# Side-chain substitutions in a minibinder for a family 4 glycosyltransferase

The target was a glycosyltransferase family 4 protein from Moraxellaceae.

Target sequence: MKKILHIITGLNDGGAEGVLARMCLLEPEQHIVISLMDMGKYGSILEQGGVKVYCLNLNPSKIDLKKTIELYSLIRSIKPTIVQTWMYHADFLGGMVAKIAGVPKIFWGIRHSNLSKGTIKKSTYFIMKMCAILSYFIPKKIISCSRDAIESHKNQGYVKNKFELIQNGYDLNKFRPLLDQKIKFNYKKPVIAMVARYDVQKDHQNLLQALSILKSKDTYFHTVLVGTGMTEDNKELMELISLNNLKLNEDITLYGRCNDIPALMNAIDLHVLSSLGEAFPNVLAEAMACGIPCVSTDVGDAREIIDKYGWIVPAQNSIKLADAISAALSELQFKPTDWHARKNDCVMHIQNNFEIHTMIQKYHRIWES

Starting binder sequence: MSRPERDYANFVDILQRLRDNYLNNDELSDDEFFDNFFRGRGPASRPVQRDLFDFLRDVFPDDFDDDIDDVFG

The two are predicted to dock like this:
Amino acid sequence: MKKILHIITGLNDGGAEGVLARMCLLEPEQHIVISLMDMGKYGSILEQGGVKVYCLNLNPSKIDLKKTIELYSLIRSIKPTIVQTWMYHADFLGGMVAKIAGVPKIFWGIRHSNLSKGTIKKSTYFIMKMCAILSYFIPKKIISCSRDAIESHKNQGYVKNKFELIQNGYDLNKFRPLLDQKIKFNYKKPVIAMVARYDVQKDHQNLLQALSILKSKDTYFHTVLVGTGMTEDNKELMELISLNNLKLNEDITLYGRCNDIPALMNAIDLHVLSSLGEAFPNVLAEAMACGIPCVSTDVGDAREIIDKYGWIVPAQNSIKLADAISAALSELQFKPTDWHARKNDCVMHIQNNFEIHTMIQKYHRIWES
Amino acid sequence: MSRPERDYANFVDILQRLRDNYLNNDELSDDEFFDNFFRGRGPASRPVQRDLFDFLRDVFPDDFDDDIDDVFG
């Protein structure tokens, strides 16, 4: 059995690391993983699932010849025919070393879409520009989860004709409509939520302004904010809530981190994403897989994920965001048959287009080409 | 040193010179710096760009074609 060698910058808790782990764990005999750093979050999980993991413990932003020679020796001992790299530092270092080691098929993986100077470190920008040059020589194909990411990197000087889109796939045994979940919100109102860490790119101010508009019109609902930073300890968030005339525990609940996102999604009526920018917003697909319609700004691949089964509005437009939330809540209240059909359509859309095995099959098709 | 070790050591030298030029650049925006490098413009960028593409041509001759020469030459 021929194995795919994955090289990734690190195995900490992130989107790219999660996709790699889910893919490998479904086919553990077919995959070997090299982390340029340490075991992180996913290293032990991968090993327990039967995936061989190696760690180099190097600093990817530092040029270390000794560690690079160790990587070369490791690749030569594994003798892979296919190498898939994940993120810039692995694309650069892992790709170059694999090419010199004589690996016949090298595939890069780009997961980042926002390339504005203020959003990435200068050192990461340097490595990205080196990848742009090397994209002409090293990879056979460059895989990304996002159309925005592909166009952004073409504009940065990457070779234009090697990109392939493979959108994220989801475990639909985990994300599905569920009854009797342990998370319940016992408000006698519709419950809307945003599941996101507190971050400039998520633009919580946009959401809070939309909620303020809806409150001024006596719209009947409760809001739950879920994720890292969704706590009273976050002074900036608490100030934004106050400035928008929202009352904690009356209008809006700060839930904090949640370890059971499928249960949370099944406890709400509508998911809202207010972001300035996304590559492939997993939270939308996760909500829809649970039968939860979404309102989102038109960022990254959000429009394709939601399709006609939710609402898309311009970023940084809280009036339009409020209008979309109001439209969703009106359908839920006054057109329950239409709302039920929408929930079912959300599930079917994700099942048909974003199921994890579909994603895995697309990777295998590219690797075999 | 084996051929692959020498090739990578040579590449690391070229890359370090480029990184030093970039970190010491206080005259150009980041975009202007890399545009000059890609096109082989300017006394700091031209020798490093030439060395990089000579290296790539020497080590990966089958991956070097007329389109690459047009883009970077």

All structures and outcomes here were computed, and none was checked by experiment.

## 1. Tyr22Asp + Asp31Ile

The mutant Tyr22Asp + Asp31Ile underperformed the starting design in silico by a wide margin, leaving the start as the incumbent. Binder Tyr22 had rested against target Lys122 and Phe126, while binder Asp31 had hydrogen-bonded to target Tyr125. The mutant could not be placed reliably on the target, so its contacts were unknown. Losing either interaction may have mattered.

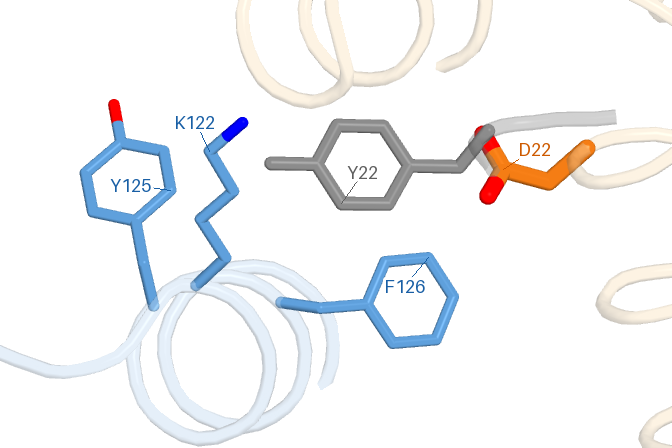
Tyr22Asp, with the old side chain in gray, the new one in orange, and target Lys122, Tyr125 and Phe126 in blue. Each close-up shows one of several predicted models, with close polar atoms joined by dashes; a bond that most other predictions lack is treated as absent in the text.

## 2. Asp67Phe

With Asp67Phe the modelled interface improved, and this mutant became the incumbent. The aspartate, in binder helix 4, had lacked a stable partner, whereas phenylalanine reached target Ile133, Tyr136 and Phe137. Covering this hydrophobic patch with a ring probably outweighed the contacts lost elsewhere, including that of binder Phe37 with target Ile133.

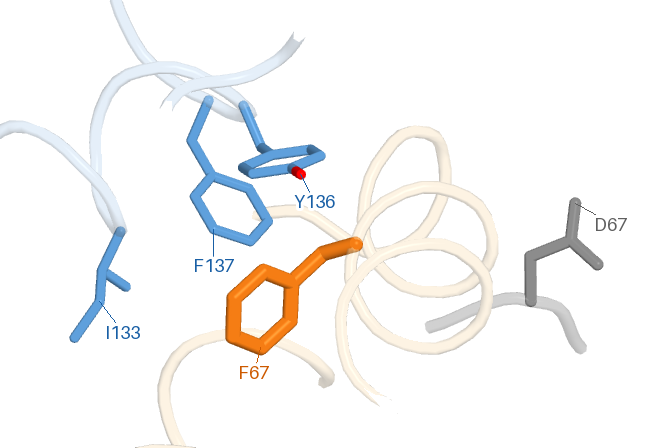
Asp67Phe beside target Ile133, Tyr136 and Phe137, with the old binder superimposed on the new pose.

## 3. Leu15Met + Asn21Leu

Leu15Met + Asn21Leu made the design more likely to bind, by the model, and both substitutions were carried forward. In binder helix 1, Met15 touched target Phe92 and Met130 just as leucine had, and position 21 made no lasting target contact before or after. Binder Tyr8 picked up target Val97. These small differences did not clearly explain the gain, and neither substitution could be credited alone.

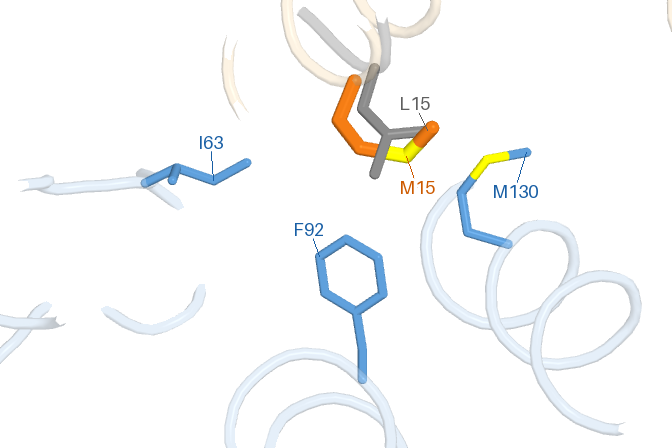
Leu15Met with target Ile63, Phe92 and Met130.

## 4. Leu56Trp

The modelled interface deteriorated sharply with Leu56Trp, which was discarded. Leu56, in binder helix 3, had leaned on target Phe137, and tryptophan extended to Ile133 and Leu134 as well. However, binder Phe60 lost target Phe137, and binder Asp70 lost its hydrogen bond to target Tyr136. The bulky indole may have made its new contacts by displacing its neighbours.

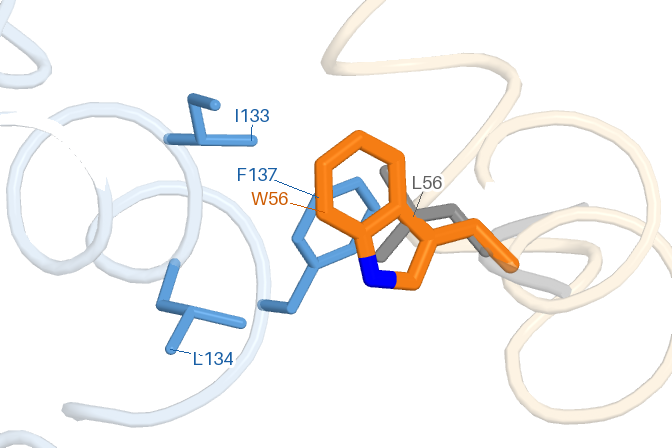
Leu56Trp with target Ile133, Leu134 and Phe137.

## 5. Phe60Tyr

Phe60Tyr underperformed the incumbent in silico and was not kept. From a binder loop, Phe60 had touched target Met96, Lys99 and Phe137, and tyrosine retained all but Met96. One possible reading is that the added hydroxyl, on a large rigid ring, was awkward to accommodate against this mostly nonpolar surface.

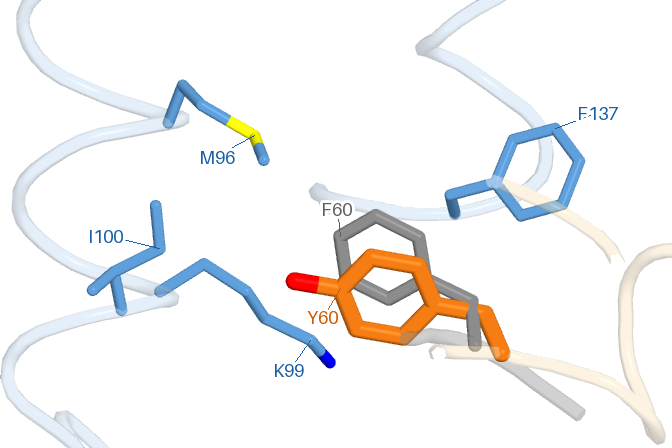
Phe60Tyr with target Met96, Lys99, Ile100 and Phe137.

## 6. Tyr22Glu

By the model, the Tyr22Glu mutant was less likely to bind, so the incumbent stood. Glutamate still lay against target Lys122 and Phe126, although neighbouring binder Leu23 lost touch with that lysine. An acid might seem a natural partner for Lys122, but a ring probably covered Phe126 and the lysine's hydrocarbon stem better. That reading also fitted mutant 1, which carried aspartate here.

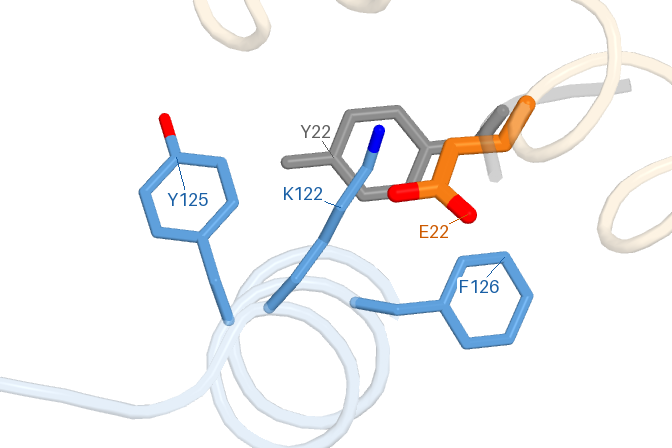
Tyr22Glu with target Lys122, Tyr125 and Phe126.

## 7. Met15Phe

Met15Phe performed about as well as the incumbent in silico, and methionine stayed. The ring kept the contacts with target Phe92 and Met130 and also reached Ile63, Phe126 and Ile127. This hydrophobic site apparently had room for a larger side chain, but the wider reach brought no predicted advantage.

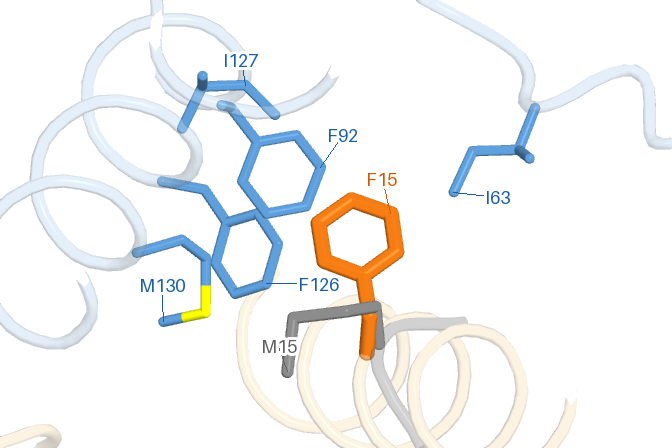
Met15Phe among target Ile63, Phe92, Phe126, Ile127 and Met130.

## 8. Tyr8Leu

Tyr8Leu outperformed the incumbent in silico and replaced it. In binder helix 1, tyrosine had met target Thr68, Met96, Val97 and Ile100. Leucine gave up Met96 but added Ile69 and Tyr72. Nearby, binder Glu5 gained target Ile69 and Tyr72, and binder Ala9 gained target Leu65. The smaller side chain may have let this end of the helix settle more snugly.

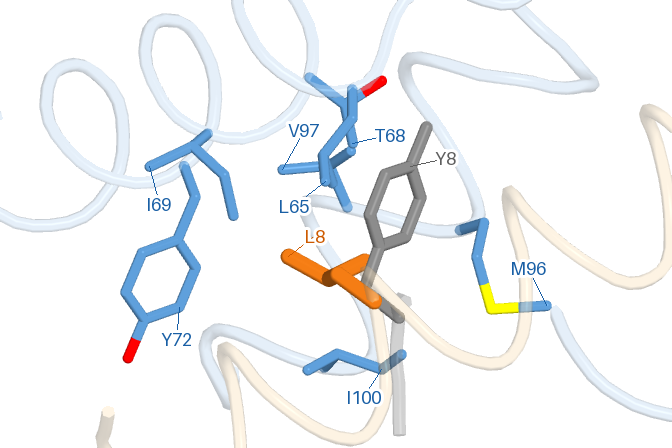
Tyr8Leu among target Leu65, Thr68, Ile69, Tyr72, Met96, Val97 and Ile100.

## 9. Phe64Val

Phe64Val left the modelled interface essentially unchanged and was not adopted. Either side chain reached target Phe137 from binder helix 4, which suggested that a small hydrophobic group could serve here in place of an aromatic ring.

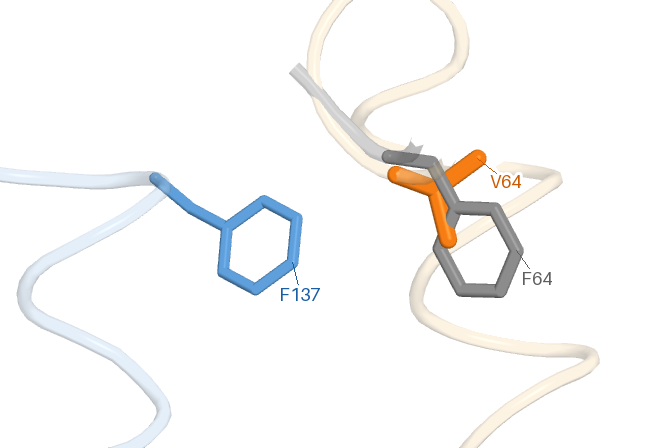
Phe64Val beside target Phe137.

## 10. Leu8Lys + Phe60Ser

The Leu8Lys + Phe60Ser mutant was, by the model, about as likely to bind as the incumbent, which was retained. Binder Lys8 lost target Val97 but kept Thr68, Ile69, Tyr72 and Ile100, plausibly through its methylene chain. Binder Ser60 lost target Met96 and Lys99 and only grazed Phe137. New contacts, including binder Asp7 with target Ile100 and binder Val59 with target Phe137, may have compensated.

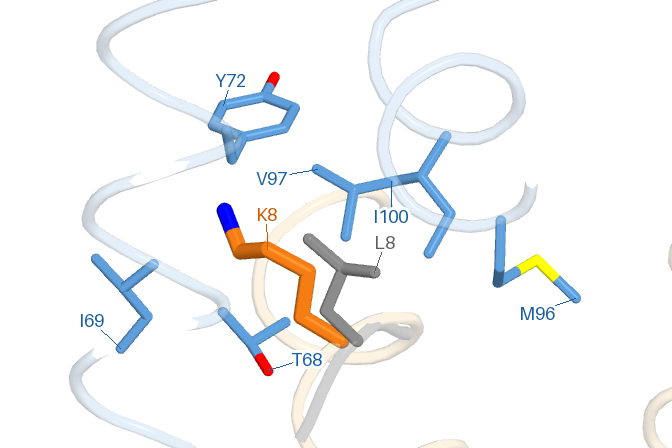
Leu8Lys with target Thr68, Ile69, Tyr72, Met96, Val97 and Ile100.

## 11. Phe60Asp

Phe60Asp roughly tied with the incumbent in silico and was set aside. Like serine, aspartate gave up target Met96 and Lys99 and merely brushed Phe137, which binder Val59 again took up. The ring therefore seemed dispensable, at least in this background. Tyrosine's earlier setback more plausibly reflected poorly accommodated bulk than the loss of Met96 alone.

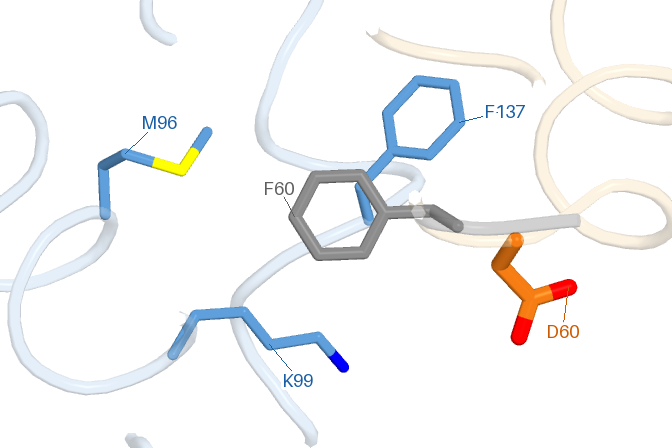
Phe60Asp with target Met96, Lys99 and Phe137.

## 12. Val12Thr + Phe67Ile

With Val12Thr + Phe67Ile the modelled interface held steady, and neither substitution was kept. In binder helix 1, threonine, similar in shape to valine, preserved the contacts with target Ile63, Leu65 and Thr68. Binder Ile67 held target Tyr136 and Phe137 but lost Ile133, which binder Phe72 now touched. Hydrophobic character may thus have mattered more than aromaticity at position 67, although isoleucine was not tested alone.

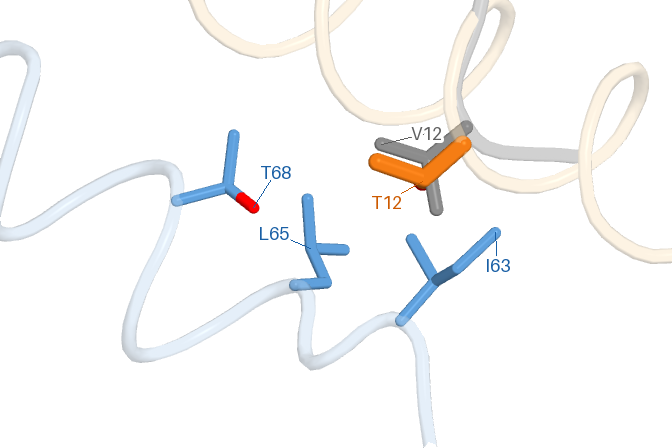
Val12Thr with target Ile63, Leu65 and Thr68.

## 13. Asp30Glu

Asp30Glu made no appreciable difference in silico, and the incumbent remained. Both acids, in binder helix 2, lay against target Tyr125, so the extra methylene changed neither charge nor partner.

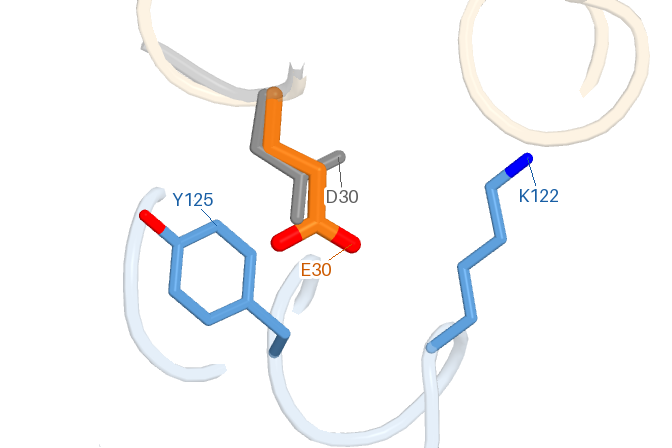
Asp30Glu with target Lys122 and Tyr125.

## The resulting design

The best design was mutant 8, which carried Tyr8Leu + Leu15Met + Asn21Leu + Asp67Phe. It far outperformed the start in silico, and its interface was predicted with confidence.

Final sequence: MSRPERDLANFVDIMQRLRDLYLNNDELSDDEFFDNFFRGRGPASRPVQRDLFDFLRDVFPDDFDDFIDDVFG

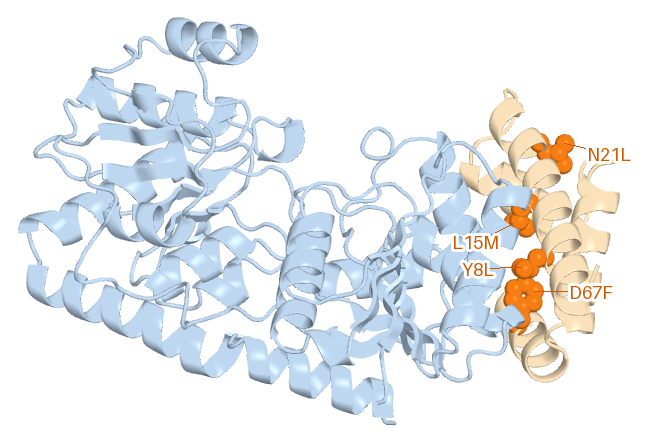
The final complex, with the target in pale blue, the binder in pale orange and the side chains that differ from the start as orange spheres.

## What this target wants from a binder

The predictions favored nonpolar side chains sized to fit the target's hydrophobic helical surface. In binder helix 1, that meant leucine over tyrosine at position 8, against target Ile69, Tyr72 and Val97. Methionine or phenylalanine suited binder position 15, facing target Phe92 and Met130, and tyrosine suited position 22, facing target Lys122 and Phe126. Binder Phe11 and Leu18 also lined the interface but were never varied.

Around target Ile133, Tyr136 and Phe137, the model preferred a hydrophobic residue at binder position 67 and leucine over tryptophan at 56. Binder positions 30 and 64 tolerated modest changes, and 60 accepted small polar residues. Lys8 and Thr12 were each tolerated within a double mutant.

The choices to avoid in the binder, by these predictions, were an acid at 22, aspartate at 67, tryptophan at 56 and tyrosine at 60. A larger side chain helped where it reached nonpolar surface from a previously idle position, but gave no advantage where contact already existed.